Mutating a minibinder against SarZ

The target was the HTH-type transcriptional regulator SarZ, from Pseudomonadota.

Target sequence: MTKFNNLLLNNQLCFALYAATNSVIRYYRIYLNEIGITYTQYLVLLVLWEQESTNVNKIAKTLQLDSPTVTPIIQKLEKMNLVKRERSKSDERIVIVSLTKNGIDLEHQVAAIQDKVACKTQLNTKDFDELKETLNNLTKTMSEKEQDKENLLSQK

Starting binder sequence: SDIDEEVERLLEELIEALENGDIIKAFKLRFKILAVLENNGASDEEIDRQMDFMQEIFERIFKSQQ

Predicted starting complex, target first:
Amino acid sequence: MTKFNNLLLNNQLCFALYAATNSVIRYYRIYLNEIGITYTQYLVLLVLWEQESTNVNKIAKTLQLDSPTVTPIIQKLEKMNLVKRERSKSDERIVIVSLTKNGIDLEHQVAAIQDKVACKTQLNTKDFDELKETLNNLTKTMSEKEQDKENLLSQK
Amino acid sequence: SDIDEEVERLLEELIEALENGDIIKAFKLRFKILAVLENNGASDEEIDRQMDFMQEIFERIFKSQQ
Repeated sequence: MTKFNNLLLNNQLCFALYAATNSVIRYYRIYLNEIGITYTQYLVLLVLWEQESTNVNKIAKTLQLDSPTVTPIIQKLEKMNLVKRERSKSDERIVIVSLTKNGIDLEHQVAAIQDKVACKTQLNTKDFDELKETLNNLTKTMSEKEQDKENLLSQK
Repeated sequence: SDIDEEVERLLEELIEALENGDIIKAFKLRFKILAVLENNGASDEEIDRQMDFMQEIFERIFKSQQ
């Protein structure tokens, strides 16, 4: 498609990304189930391992989910004694979500799972990192208004 | 039955998003459906079936637009 810059090409790429994401999630679920964690619980824990503590709205924003979707996940993690919820000392209207000792200790087991999933991709570290960078650059390039603005001006 | 109704509603929203070309919304709805299924104790087989079903719908709609 040397002259092709239309929606059809984007649909083909979007399906490939959709399918690849499903495959990666399936392998994560296989290994995460061995330690009793769901994939969406794993996503919440990833945010907490980076931030140590935060609130429901920030977790939801980071994961691009809404708070009604994230709250039940946090409730399950609290019942599992991996996270705890408590009011902020500085503003009692804010509910802080933080890791328990069990939640902190779980990170090492999940790091091992990441290695297992990477092995299943059959990509070496270099190819895996290049793919991630390519996808990140694609997102950045296609969302930048400068490129869209130049295309619109050139068509007028 | 509550979970089945919520999942069915979200699937209808996902199909509509795909038909309208709102791919970003479809990706977000997939994660929301996965979260609902996992949080309500759905079996691995049920989750796999739903994830495969959403992918099949995506493929069908994408091919019908070609």

All structures and binding outcomes here were computed, and nothing was measured.

1. The first step changed binder glutamate 38 to tyrosine in helix 2 and glutamine 65 to serine in helix 3. Glu38 had hydrogen-bonded to target Thr38, Thr40 and the backbone of Tyr39 and Thr40, and Gln65 to target Asn11. The pair was predicted to impair binding greatly, so the starting design remained the reference, meaning the best design so far. The variant could not be placed reliably on the target. Losing the glutamate's hydrogen bonds was a plausible cause, though the serine could have contributed.

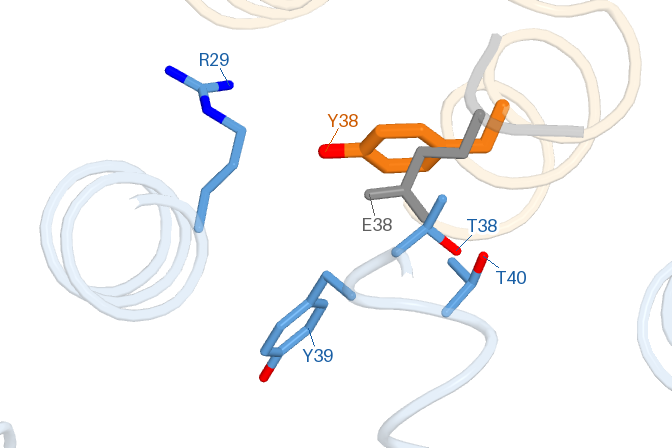
Binder glutamate 38 to tyrosine, with the old side chain gray, the new one orange, and target Arg29, Thr38, Tyr39 and Thr40 blue. Dashes in these pictures mark polar contacts in a single prediction; the text goes by what most predictions agree on, which may be fewer bonds.

2. In binder helix 3, the mutations were aspartate 48 to glutamate and glutamate 59 to leucine. Asp48 had formed salt bridges with target Arg26 and Arg29, while Glu59 lay against target Phe15. The variant was predicted to bind more weakly and was dropped. Leu59 kept the Phe15 contact, but Glu48 only grazed Arg26. Despite the unchanged charge, the longer side chain probably put its carboxylate out of position for the arginines.

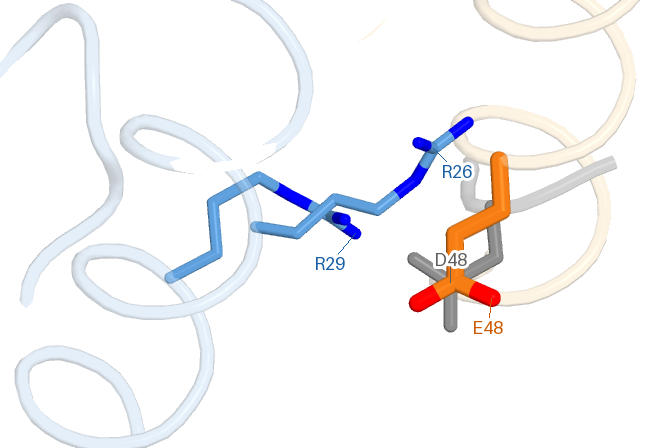
Binder aspartate 48 to glutamate, beside target Arg26 and Arg29.

3. Next came leucine 34 to phenylalanine in helix 2 and glutamate 59 to serine. Leu34 had rested on target Thr40, and Glu59 on target Phe15. By the model, this design was far less likely to bind, and the reference stood. No dependable complex emerged. The rigid ring may have been too bulky beside Thr40, or the small serine may have given up useful packing.

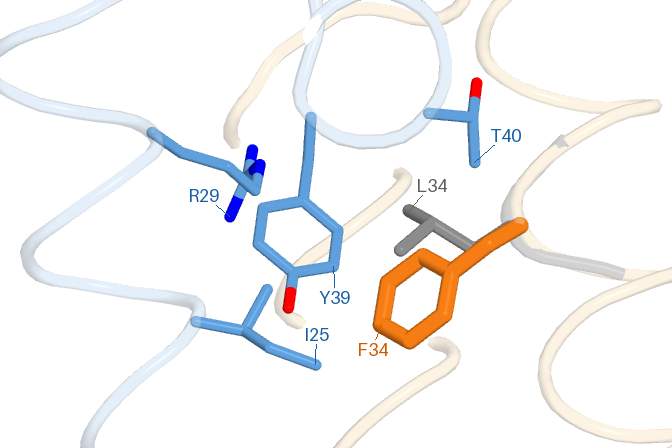
Binder leucine 34 to phenylalanine, with target Ile25, Arg29, Tyr39 and Thr40.

4. This step changed lysine 28 to isoleucine and asparagine 39 to tyrosine, both in helix 2. Lys28 had touched target Gln64, and Asn39 had a backbone hydrogen bond with target Lys76. The mutations were expected to reduce affinity sharply and were not kept. Ile28 still met Gln64, while the new tyrosine leaned on target Pro72 without the Lys76 bond. That loss, or removing the positive charge at 28, might have been responsible.

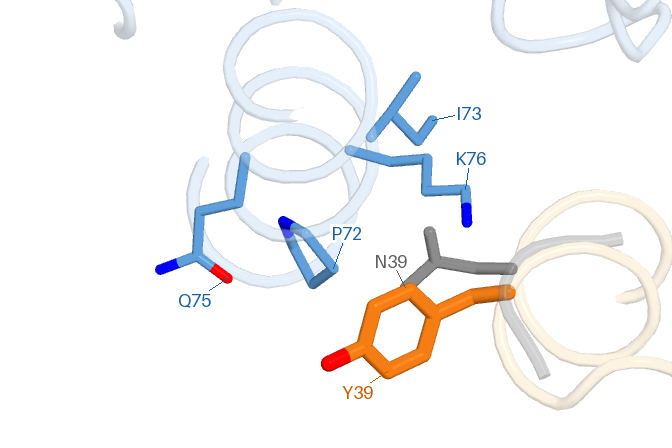
Binder asparagine 39 to tyrosine, near target Pro72, Ile73, Gln75 and Lys76.

5. Helix 2 received isoleucine 24 to lysine and phenylalanine 31 to leucine. Ile24 had no consistent partner on the target, and Phe31 packed against target Leu65. The pair was predicted to improve binding, and this design became the reference. Leu31 reached target Leu43 as well as Leu65, Lys24 brushed target Gln64, and binder Met51 gained packing with target Asn22. Leucine may have fitted this hydrophobic patch better than a flat ring, although the lysine's share could not be separated.

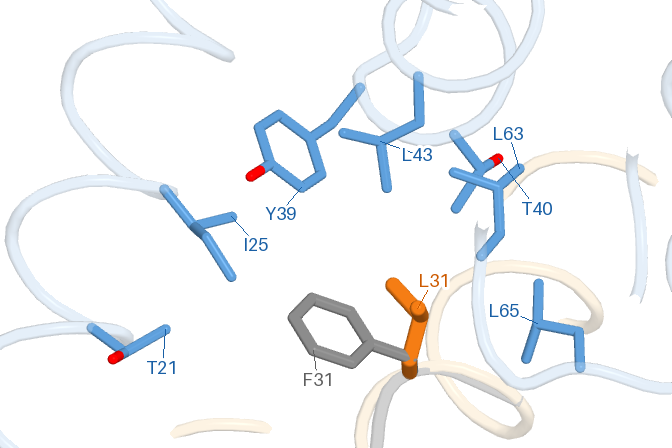
Binder phenylalanine 31 to leucine, among target residues including Leu43, Leu63 and Leu65.

6. Lysine 28 to arginine was combined with arginine 30 to glutamine, also in helix 2. Lys28 had contacted target Gln64. Arg30 had lain across target Tyr18, Thr21 and Asn22, hydrogen-bonding to Asn22 and the Tyr18 backbone. The design was predicted to bind worse and was set aside. Arg28 stayed on Gln64, and Gln30 hydrogen-bonded to Tyr18 and Asn22, but the backbone bond and Thr21 contact disappeared. Glutamine probably lacked the reach for them.

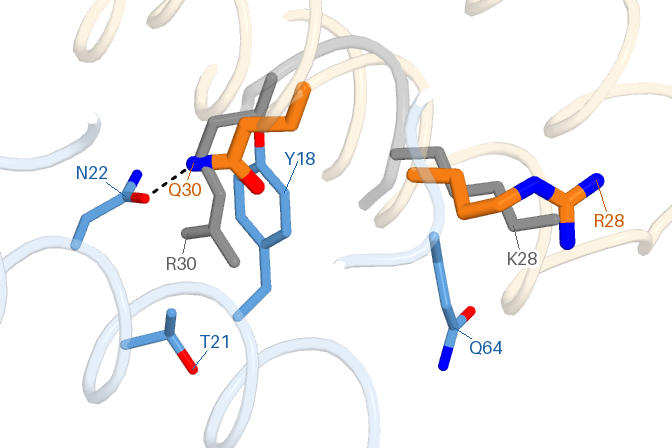
Binder arginine 30 to glutamine and lysine 28 to arginine, with target Tyr18, Thr21, Asn22 and Gln64.

7. The mutations here were arginine 30 to tryptophan and, in helix 3, glutamine 55 to tyrosine. Both old residues had touched target Tyr18 and hydrogen-bonded to target Asn22, with Gln55 also covering target Phe15 and Ala19. Binding was predicted to be much weaker, leaving the reference unchanged. Trp30 contacted target Tyr18, Thr21 and Ile25 and hydrogen-bonded to Tyr18, while Tyr55 preserved the glutamine's packing. Neither bonded to Asn22, suggesting that aromatic bulk could not replace its polar partners.

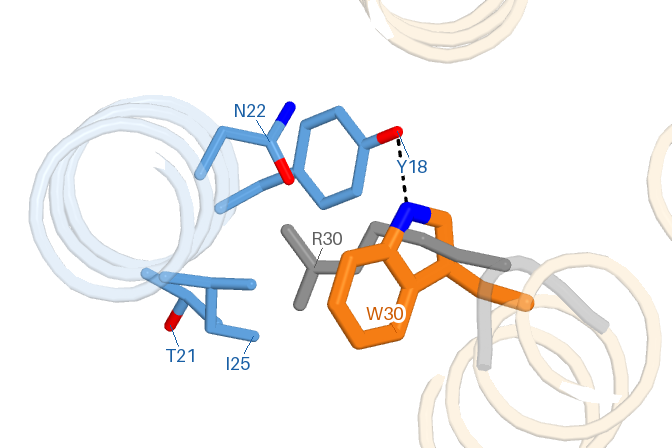
Binder arginine 30 to tryptophan, with target Tyr18, Thr21, Asn22 and Ile25.

8. Helix 3 took phenylalanine 58 to isoleucine and glutamate 59 to isoleucine. Phe58 had spanned target Cys14, Phe15 and Tyr18, and Glu59 had touched Phe15. This step was expected to reduce affinity greatly and was discarded. Both isoleucines met Phe15 and Ile58 retained Tyr18, but it no longer reached Cys14, and binder Gln55 lost Phe15. The broad ring likely suited this aromatic surface better, and adjacent beta-branched residues may also have strained the helix.

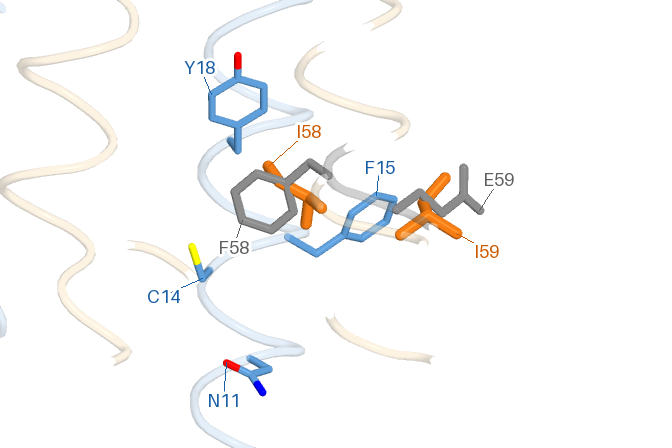
Binder phenylalanine 58 to isoleucine and glutamate 59 to isoleucine, with target Asn11, Cys14, Phe15 and Tyr18.

9. Glutamate 38 to aspartate came with phenylalanine 62 to methionine in helix 3. In this reference, Glu38 had a salt bridge to target Arg29 besides its bonds around target Thr40, and Phe62 sat on target Asn11 and Gln12. Predicted binding was about the same, so the reference was retained. Asp38 still touched target Thr38 and bonded to Thr40 and its backbone, while Met62 kept Asn11. The shorter acid apparently preserved enough of the network, even without the salt bridge.

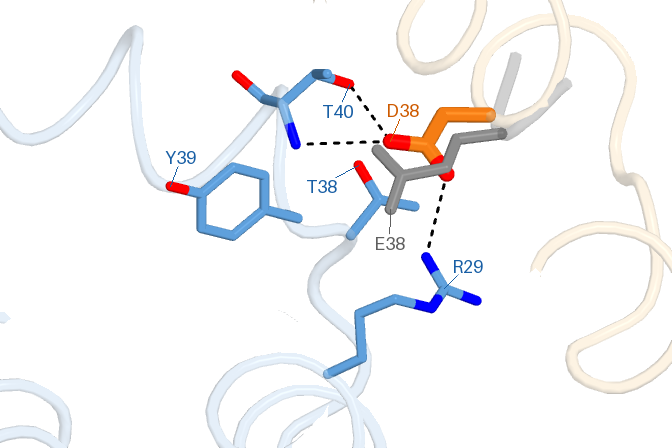
Binder glutamate 38 to aspartate, beside target Arg29, Thr38, Tyr39 and Thr40.

10. This step paired arginine 30 to tyrosine with phenylalanine 62 to leucine. Arg30 had engaged target Tyr18, Thr21 and Asn22, and Phe62 target Asn11 and Gln12. The combination was predicted to impair binding and was not carried forward. Tyr30 bonded to Asn22 and reached target Ile25, but missed Thr21 and the bond to the Tyr18 backbone. Leu62 lay against target Asn11 and Phe15. The losses at 30 echoed step 6 and seemed the likelier cause.

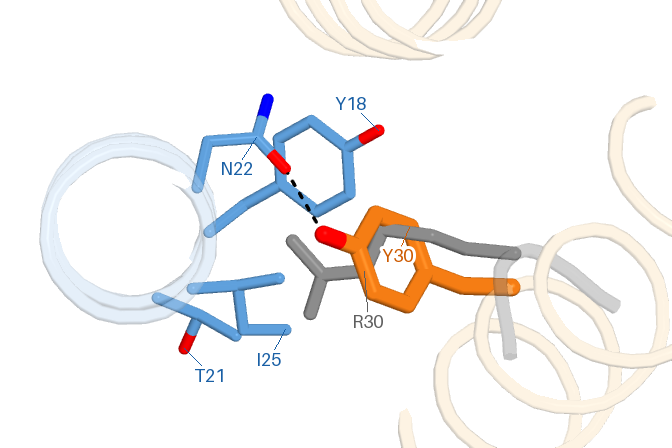
Binder arginine 30 to tyrosine, with target Tyr18, Thr21, Asn22 and Ile25.

11. In helix 2, alanine 35 to isoleucine accompanied glutamate 38 to arginine. Ala35 had sat against target Thr40, while Glu38 had bonded to target Arg29 and the Thr38 to Thr40 stretch. The model made this variant far less likely to bind, and the reference held. It had no trustworthy bound arrangement. Arginine could not accept hydrogen bonds as glutamate had and might have repelled Arg29, while isoleucine may have crowded Thr40.

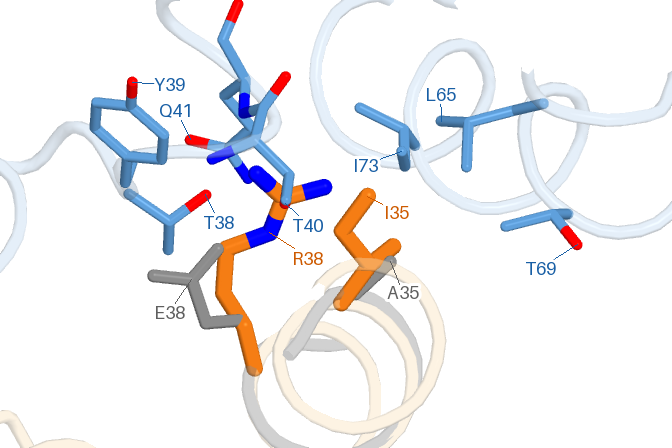
Binder glutamate 38 to arginine and alanine 35 to isoleucine, overlaid on the reference pose near target Thr38, Tyr39, Thr40 and their neighbors.

12. Arginine 30 to glutamine was tried with aspartate 44 to serine in helix 3. Arg30 had contacted target Tyr18, Thr21 and Asn22, and Asp44 had a salt bridge with target Arg29 and a hydrogen bond with target Asn33. Affinity was expected to fall, and neither mutation was kept. Gln30 made the same contacts as in step 6. Ser44 hydrogen-bonded to Arg29, which lost its salt bridges to binder positions 38 and 44. Either mutation could have accounted for the decline.

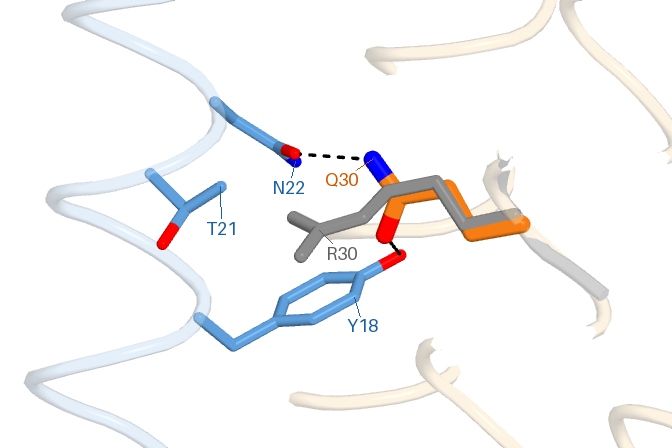
Binder arginine 30 to glutamine, beside target Tyr18, Thr21 and Asn22.

13. The next mutations were phenylalanine 27 to isoleucine and alanine 35 to leucine, in helix 2. Phe27 had covered target Leu17 and Tyr18, and Ala35 had touched target Thr40. The design was predicted to bind far worse and was dropped. Ile27 made no lasting contact, whereas Leu35 kept Thr40 and added target Thr69 and Ile73. Those additions presumably did not make up for the missing ring, or the leucine was itself too large.

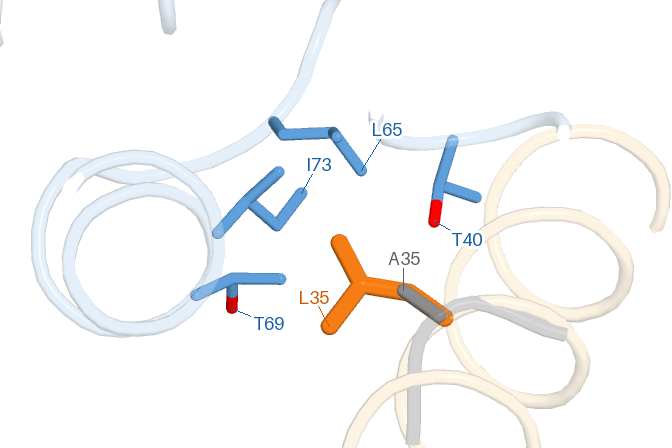
Binder alanine 35 to leucine, with target Thr40, Leu65, Thr69 and Ile73.

14. Lysine 28 to arginine was joined by phenylalanine 62 to leucine. Lys28 had rested on target Gln64, and Phe62 on target Asn11 and Gln12. This design was predicted to bind more tightly and became the reference. Arg28 kept Gln64, and Leu62 exchanged Gln12 for target Phe15, plausibly a better partner for a hydrophobic side chain. Neither mutation was tested alone, but both had appeared beside Arg30 replacements in steps 6 and 10, which pointed to position 30 as the trouble there.

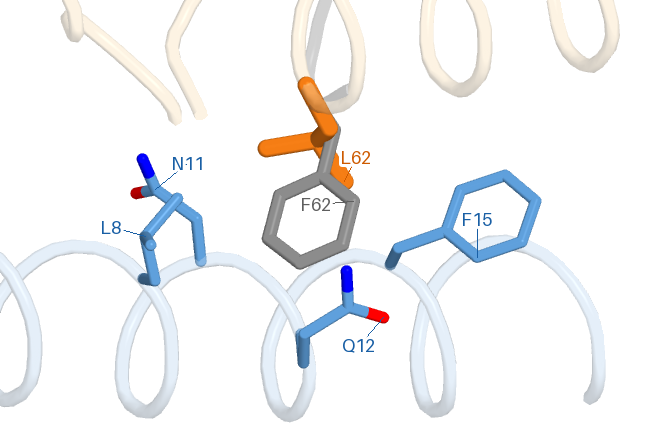
Binder phenylalanine 62 to leucine, with target Leu8, Asn11, Gln12 and Phe15.

15. This step changed glutamate 38 to arginine and asparagine 39 to aspartate. Glu38 had hydrogen-bonded along target Thr38 to Thr40, and Asn39 had touched target Pro72 and shared a backbone hydrogen bond with target Lys76. The pair was predicted to impair binding severely, so the reference stayed. The model could not settle on a complex. As in steps 1 and 11, the acid at 38 was gone, making its loss the leading suspect.

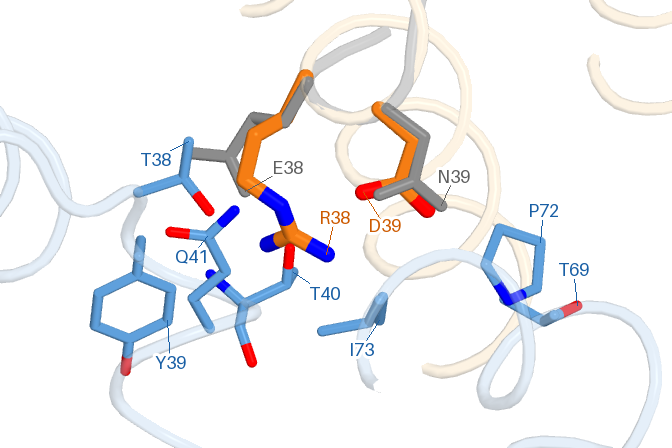
Binder glutamate 38 to arginine and asparagine 39 to aspartate, overlaid on the reference pose with target residues including Thr38, Tyr39, Thr40 and Pro72.

16. Asparagine 39 to threonine was paired with isoleucine 47 to aspartate in helix 3. Asn39 had contacted target Pro72 and Lys76, and Ile47 had packed along target Arg29. The variant was predicted to bind much more weakly and was rejected. Thr39 touched target Pro72 and Ile73 without the Lys76 bond, and Asp47 formed a salt bridge with Arg29. Binder Arg30 lost its bond to the target Tyr18 backbone and its packing with Thr21 and Asn22. A charge in place of isoleucine may have shifted the helices, though the threonine could also have mattered.

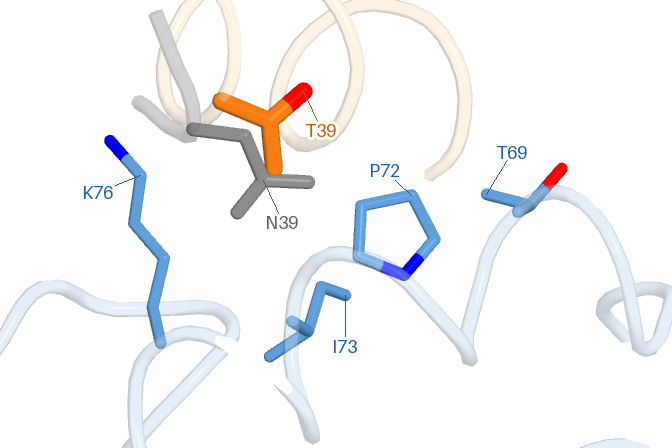
Binder asparagine 39 to threonine, near target Thr69, Pro72, Ile73 and Lys76.

17. Arginine 30 to glutamine was combined with glutamine 65 to methionine. Arg30 had held target Tyr18, Thr21 and Asn22, while Gln65 had only skimmed target Asn11. The mutations were expected to reduce affinity, and the reference was kept. Met65 found no stable partner. Gln30 touched Tyr18 and bonded to Asn22, but again lacked the backbone bond and Thr21 contact, which probably mattered more than the marginal contact at 65.

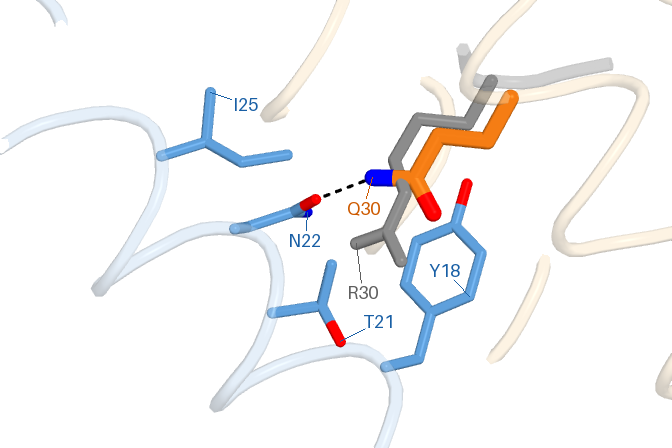
Binder arginine 30 to glutamine, with target Tyr18, Thr21, Asn22 and Ile25.

The best design overall came from step 14. It carried isoleucine 24 to lysine, lysine 28 to arginine, phenylalanine 31 to leucine and phenylalanine 62 to leucine. It was predicted to bind far better than the start, with a confidently modelled interface.

Final binder sequence: SDIDEEVERLLEELIEALENGDIKKAFRLRLKILAVLENNGASDEEIDRQMDFMQEIFERILKSQQ

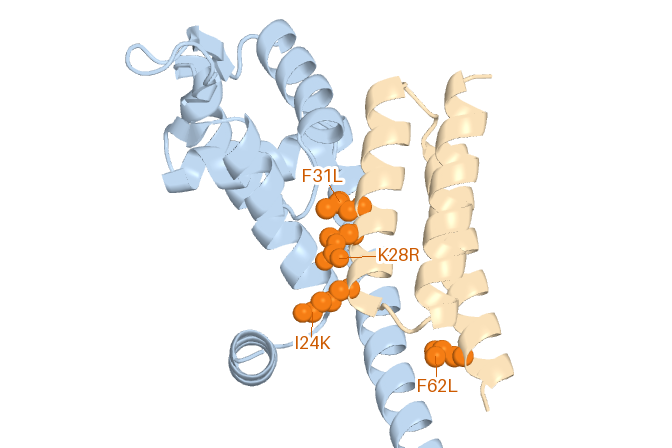
The whole final complex, with the target pale blue, the binder pale orange and the side chains that differ from the start as orange spheres.

Since mutations came in pairs, the preferences at single positions were inferences. On binder helix 2, the predictions favored an acid at 38 for target Thr38 to Thr40, and arginine at 30 to reach target Thr21, Asn22 and the Tyr18 backbone. They also favored phenylalanine at 27 against target Leu17 and Tyr18, leucine at 31 against target Leu43 and Leu65, and retaining binder Leu34, Ala35 and Asn39. Positive side chains at 24 and 28 accompanied the gains.

On helix 3, they favored aspartates at 44 and 48 facing the target's Arg26 and Arg29 patch, with hydrophobic Ile47 alongside. Further along, they preferred glutamine at 55 for target Asn22, and phenylalanine at 58 and leucine at 62 around target Phe15. They argued against losing the acid at 38, replacing Arg30, lengthening Asp48, adding bulk at 34 or 35, and trading the rings at 27 or 58 for isoleucine.